Target: an acyltransferase from Prevotella sp. AM34-19LB, possibly just one domain: MISSLLKSQFSYIGKIGHRSNFHLLIVKGRLMIGNDVFFNHNVSVTCLNEIVIEDKCTFGNNVVIVDHDHNHDNTGFLKGRIRIGKGTWVGANVVILRNTIIGKNCIIAAGSIVKGYVPDNTLYFQKKETEYRNR

Starting nanobody, numbered sequentially along the chain: QVQLQESGGGLVQAGGSLRLSCAASGSTSGILVMGWYRQAPGKQRELVAAIMSNGSTNYANSVKGRFTISRDNAANTVYLQMNSLKPEDTAVYYCNVFKKETRHELLEYWGQGTQVTVSS

This is the structural model for those sequences.
Amino acid sequence: MISSLLKSQFSYIGKIGHRSNFHLLIVKGRLMIGNDVFFNHNVSVTCLNEIVIEDKCTFGNNVVIVDHDHNHDNTGFLKGRIRIGKGTWVGANVVILRNTIIGKNCIIAAGSIVKGYVPDNTLYFQKKETEYRNR
Amino acid sequence: QVQLQESGGGLVQAGGSLRLSCAASGSTSGILVMGWYRQAPGKQRELVAAIMSNGSTNYANSVKGRFTISRDNAANTVYLQMNSLKPEDTAVYYCNVFKKETRHELLEYWGQGTQVTVSS
Repeated sequence: MISSLLKSQFSYIGKIGHRSNFHLLIVKGRLMIGNDVFFNHNVSVTCLNEIVIEDKCTFGNNVVIVDHDHNHDNTGFLKGRIRIGKGTWVGANVVILRNTIIGKNCIIAAGSIVKGYVPDNTLYFQKKETEYRNR
Repeated sequence: QVQLQESGGGLVQAGGSLRLSCAASGSTSGILVMGWYRQAPGKQRELVAAIMSNGSTNYANSVKGRFTISRDNAANTVYLQMNSLKPEDTAVYYCNVFKKETRHELLEYWGQGTQVTVSS
């Protein structure tokens, strides 16, 4: 079941497969979902500008897709675009941030935070380092 | 269920070469990506190289030009040719596969690891 507050343009081709607790929120702008797209449990998509999900993409549990962020003084939003190419598999607990283009037939490893460009036919994996700073 | 068996690790002098192999057995249909990760003591596990079923490859920047990944699809075996080895390459090397279990499930499988030690 798609449950969402719709305000602007939402279009999709065919049916949208999903498991429980799937949330779509379109505050402004355009969300497009292609044919044969599947969202696993607890996926959320929040659109303020533009999100395009092409055909045959699959999203693991707890994926978050947001095309915006608050500006520095929290008076508005920094908006961007997201495009996710045909046939891409997004692993569990992935966050896809504004201004991300993921090519076709990619695998985004679980736990990634994705920003920028991922070429077609790529296994995307992040090496993470932890830093500590005094407040 | 997939079982992964790595081989080919060992001790080598800096500038030398090793070739790692990983054979996948069990339910091997649906393997989309085979690859190698490594983990040095006190470090995070990191991707070294991956090869997709269509032959596309990805390499970590630190190994480009020195390491070559290849696979034998009929044998479900992935290889890592490691040339011009440096002490920084010392790590446990793990085989990894991504396998499509169902239309909507992609699972990772890991080998037990093989030690590579590069002496100066």

All structures and binding outcomes here are computer predictions, not measurements.

## Candidate 1: N58F/L106R

Were the binder to take on N58F/L106R, the predicted result would be a large loss of binding. In CDR2, N58 had rested against target T122 and hydrogen-bonded to the backbone of L123, while L106 in CDR3 lay against target W89 and I107. The candidate could not be placed reliably. Losing that hydrogen bond or putting charge on a hydrophobic patch could each explain it.

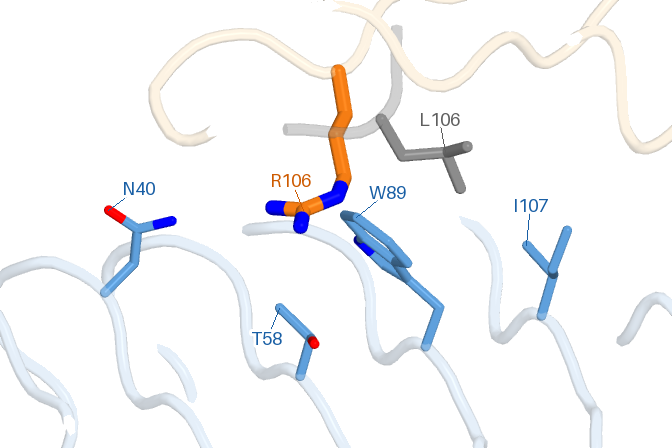
L106R laid onto the starting pose near target W89 and I107, with the old side chain gray, the new one orange and target residues blue. Throughout, dashed lines are the polar contacts of just the one model drawn; the discussion ignores those that don't recur across predictions.

## Candidate 2: L32I/M52Y

The computed verdict on L32I/M52Y was reduced binding. L32 in CDR1 had contacted target I107, and M52 in CDR2 had contacted target N121. No dependable pose emerged, but a rigid tyrosine ring may have fitted less easily than flexible methionine.

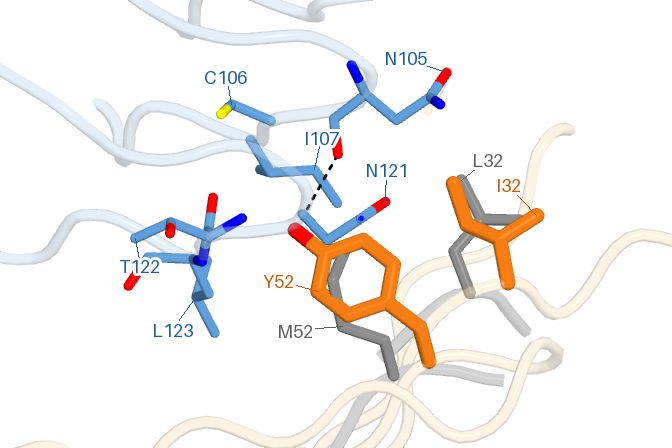
L32I and M52Y near target I107, N121 and L123.

## Candidate 3: M52L/R103T

According to the prediction, M52L/R103T made the binder about as good at holding the target as before. Leucine kept the contact with target N121. In CDR3, threonine gave up R103's salt bridge to target D36 and only grazed T58 and W89, while framework Q44 stopped packing against target K128. The salt bridge therefore seemed dispensable in this pairing. The starting design remained the current lead.

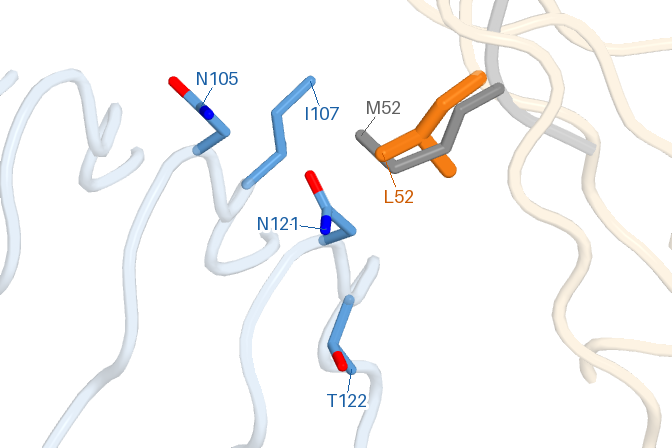
M52L near target I107, N121 and T122.

## Candidate 4: N54G/N58L

On the matter of N54G/N58L, modelled binding suffered badly. N54 in CDR2 had only brushed target N121, whereas N58 bonded to the target backbone. The new pose was uncertain, but leucine, like phenylalanine earlier, has no side-chain group to make that bond. Glycine may also have loosened the loop.

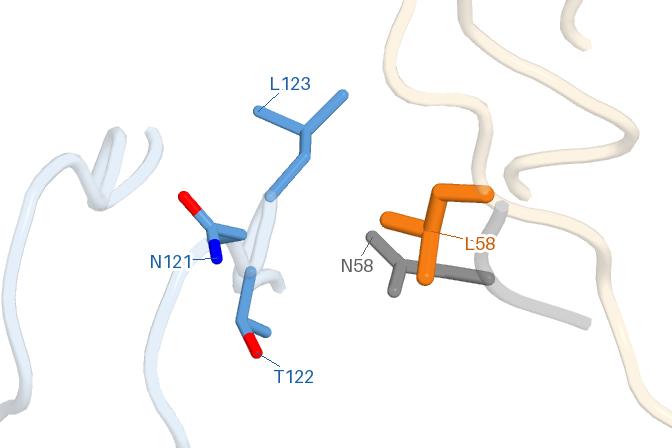
N58L near target N121, T122 and L123.

## Candidate 5: M52R/R103H

In the presence of M52R/R103H, predicted binding appeared greatly diminished, and the pose was unresolved. Histidine probably could not reproduce the salt bridge to target D36, but threonine had lost it too with little net effect. That cast some suspicion on the long, charged arginine replacing methionine beside target N121.

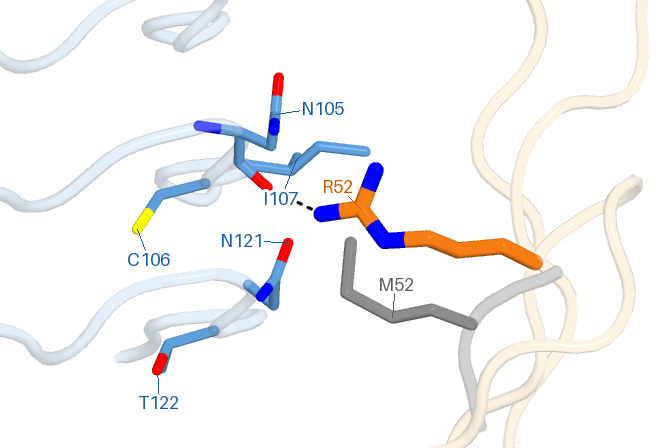
M52R near target N105, I107 and N121.

## Candidate 6: K100L/E105Y

Should K100L/E105Y be adopted, the target was expected to be held much more weakly. Both CDR3 residues had bordered target W89, K100 lying against it and E105 just skimming it. Lysine can pair well with an aromatic ring, and removing two charges may have changed the loop's shape. Without a trustworthy pose, the cause stayed open.

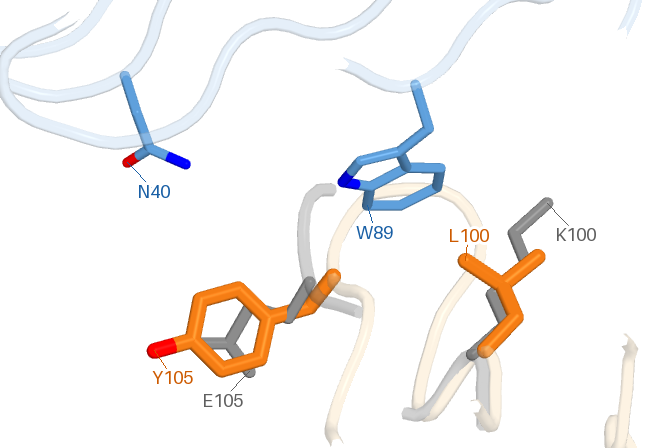
K100L and E105Y laid onto the starting pose near target N40 and W89.

## Candidate 7: A50F/N54S

Were the binder to carry A50F/N54S, the model pointed to a steep drop in binding, with no settled pose. A50 in CDR2 had sat against target L123, where a phenyl ring may not fit in place of a methyl group. Serine also shortened the side chain near target N121.

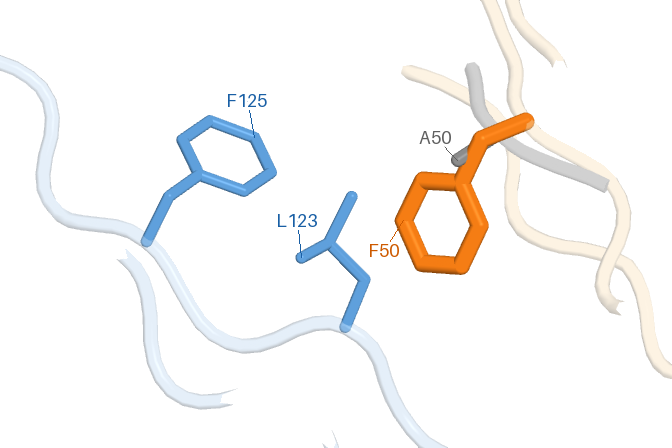
A50F near target L123 and F125.

## Candidate 8: H104D/L106S

The predicted verdict on H104D/L106S was sharply reduced binding. H104 in CDR3 had leaned on target F38, and L106 on target W89 and I107. The candidate could not be positioned with confidence, but small polar side chains would plausibly cover these hydrophobic residues poorly.

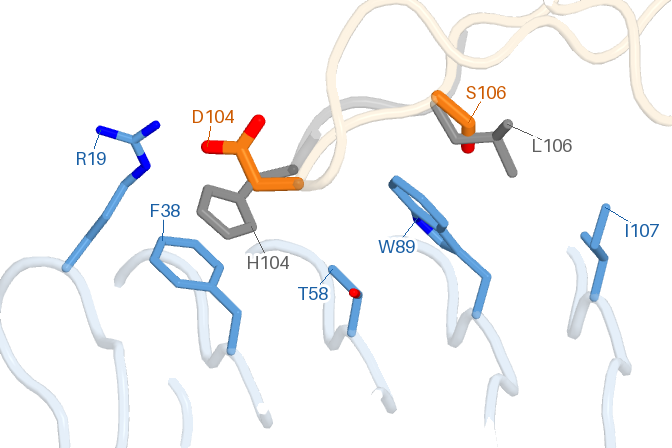
H104D and L106S laid onto the starting pose near target F38, W89 and I107.

## Candidate 9: L32S/N58R

According to the model, L32S/N58R made the binder far worse at holding the target, and no reliable complex formed. Serine offered little to replace L32's contact with target I107. Arginine can donate hydrogen bonds, but it may be too long to meet the backbone of target L123 as N58 did.

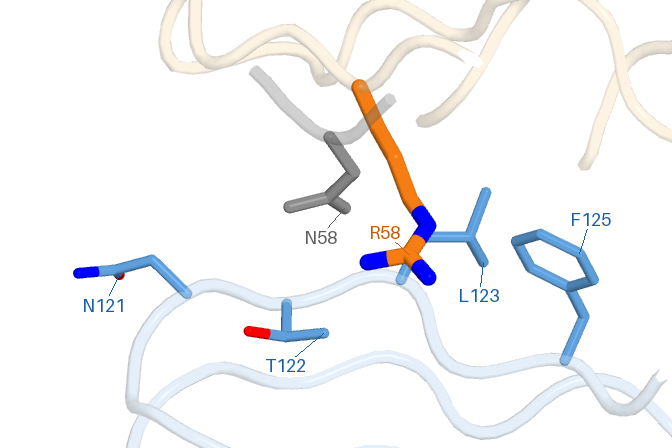
N58R near target T122, L123 and F125.

## Candidate 10: V33L/T102I

As for V33L/T102I, computed binding suffered heavily. V33 in CDR1 had pressed against target I107, and T102 in CDR3 had made only glancing contact with target W89. The pose was undetermined, though the larger leucine may have crowded I107.

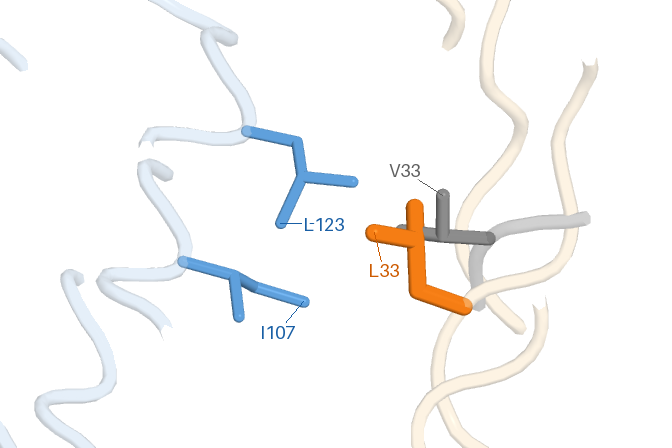
V33L near target I107 and L123.

## Candidate 11: M52S/K100F

With M52S/K100F present, modelled binding appeared much diminished, and the placement was unreliable. Serine may have been too short to replace M52 against target N121. Phenylalanine, like leucine before it, removed K100's charge beside target W89. Either substitution could have been responsible.

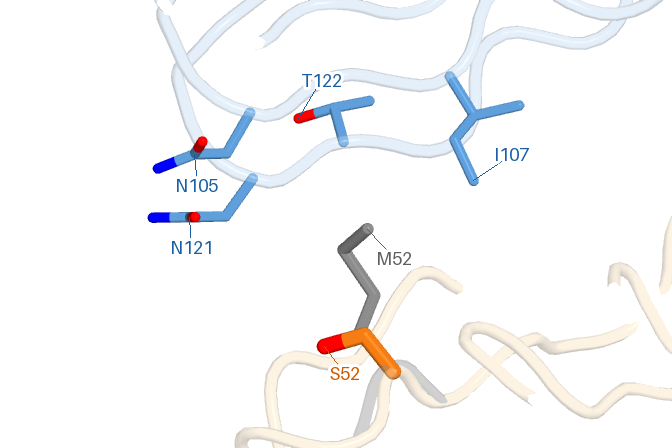
M52S laid onto the starting pose near target I107, N121 and T122.

## Candidate 12: A50E/L106P

Should A50E/L106P be adopted, the forecast was a far weaker hold on the target. No credible pose was found. Glutamate brought bulk and charge to A50's spot against target L123, while proline constrained the CDR3 backbone and removed the leucine that covered target W89 and I107. Both were plausible liabilities.

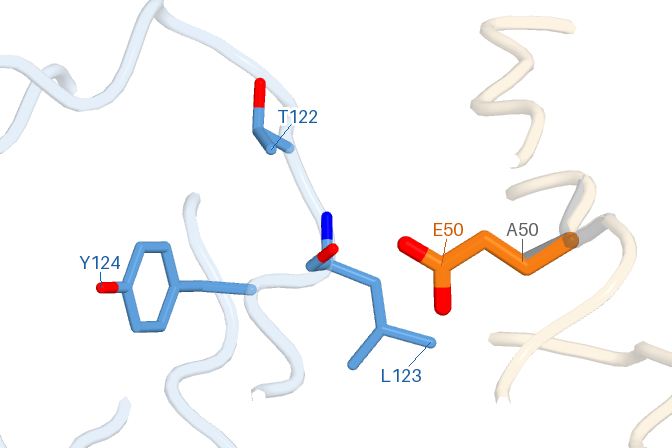
A50E laid onto the starting pose near target T122, L123 and Y124.

## Candidate 13: T102S/R103V

Were the binder to take on T102S/R103V, the expected result would be a loss of binding. The pose was uncertain. T102 had hardly reached target W89, and valine could not form R103's salt bridge to target D36. Since similarly sized threonine had been tolerated at 103 alongside M52L, the old contacts did not fully explain this.

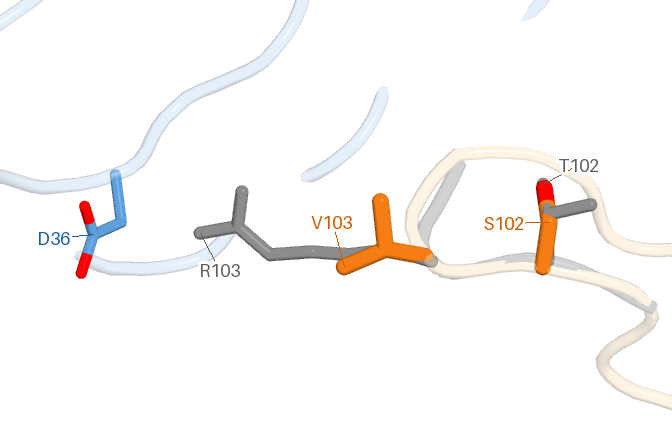
T102S and R103V near target D36.

## Candidate 14: V33A/F98H

The computed verdict on V33A/F98H was greatly improved binding. Alanine kept only a faint contact with target I107, while histidine in CDR3 preserved F98's packing against target I107 and L123. Binder M52 now reached target I107, T122 and L123 as well as N121, although Q44 lost its hydrogen bond to the backbone of target K128.

The two smaller side chains may have let CDR2 settle closer, which would fit the crowding suspected with V33L. Neither was tested alone, so the credit belonged to the pair. This became the current lead.

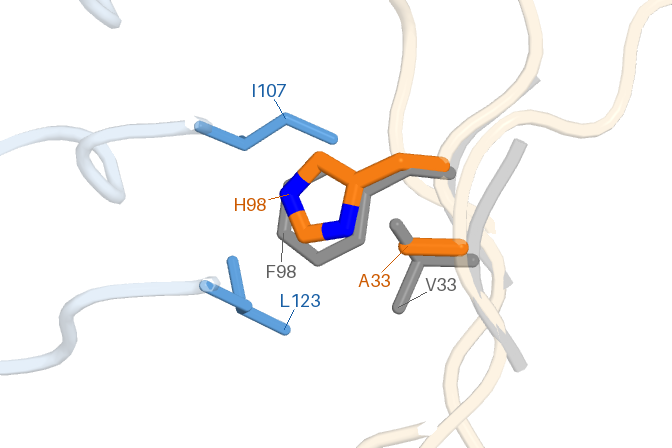
V33A and F98H near target I107 and L123.

## Candidate 15: L32K/L107E

According to the prediction, L32K/L107E made the binder better at holding the target than the current lead. Binder L32 by now only grazed target I107, and lysine did the same. The binder's own position 107, in CDR3, made no lasting target contact as either leucine or glutamate.

The contacts did not explain the gain, though charged residues may simply suit these peripheral sites. The candidate became the current lead, carrying V33A/F98H forward.

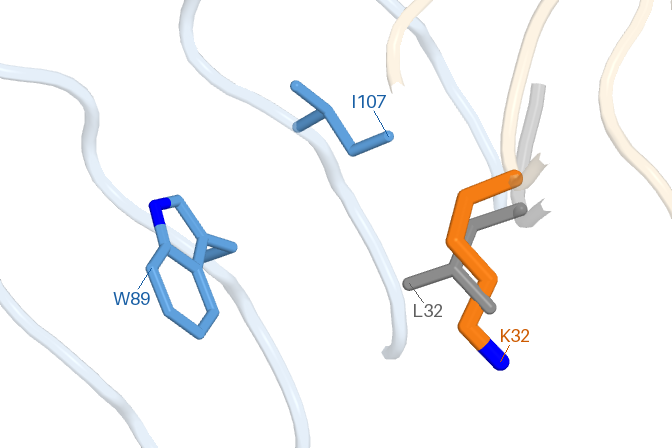
L32K near target W89 and I107.

## Candidate 16: N54S/L106V

On the matter of N54S/L106V, predicted binding suffered severely, leaving no dependable pose. In the current lead, N54 both packed against and hydrogen-bonded to target N121, and L106 still covered target W89 and I107. Serine stays polar and valine hydrophobic, but each is shorter and may have fallen short of its partners.

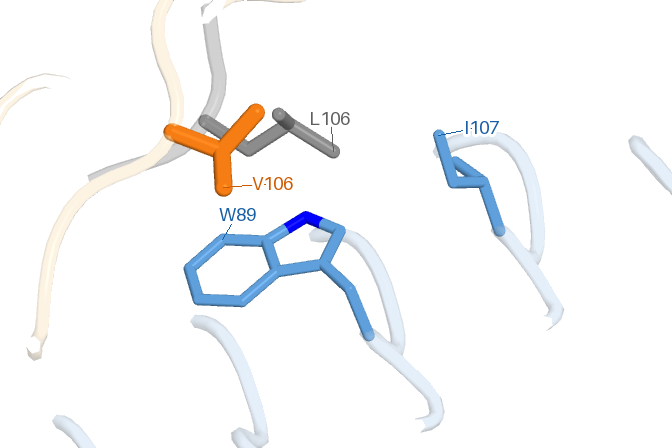
L106V near target W89 and I107.

## What the predictions favor

The best design was candidate 15, carrying L32K/V33A/F98H/L107E. It had a confidently modelled interface and far better predicted binding than the start: QVQLQESGGGLVQAGGSLRLSCAASGSTSGIKAMGWYRQAPGKQRELVAAIMSNGSTNYANSVKGRFTISRDNAANTVYLQMNSLKPEDTAVYYCNVHKKETRHELEEYWGQGTQVTVSS

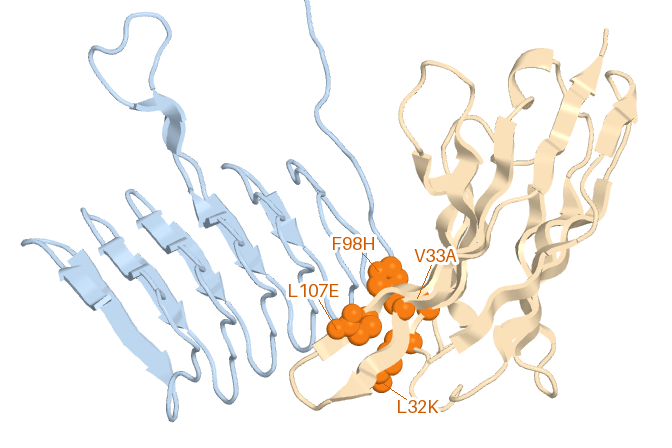
The final complex, with the target pale blue, the binder pale orange and the side chains that differ from the start as orange spheres.

The predictions favor close but uncrowded packing over the target's hydrophobic loop residues. On the binder, that meant leucine at 106 against W89 and I107, histidine at 98 against I107 and L123, and small alanines at 33 and 50. Position 52 suited a flexible, uncharged side chain such as methionine, with leucine tolerated in one pairing. Framework Y37 and L47 covered target F125.

Around that core, the model favors binder N54 bonding to target N121 and binder N58 to the backbone of target L123. H104 lay on target F38, with its backbone bonded to N40. R103's salt bridge to target D36 persisted but looked less essential, and the peripheral binder positions 32 and 107 accepted charge.

The predictions argue against added bulk at binder positions 33 and 50, hydrophobic replacements for K100, and replacing N54, N58 or L106. Because every substitution came paired with another, these preferences are inferences, best supported at 58 and 106, where several different replacements all accompanied large predicted losses.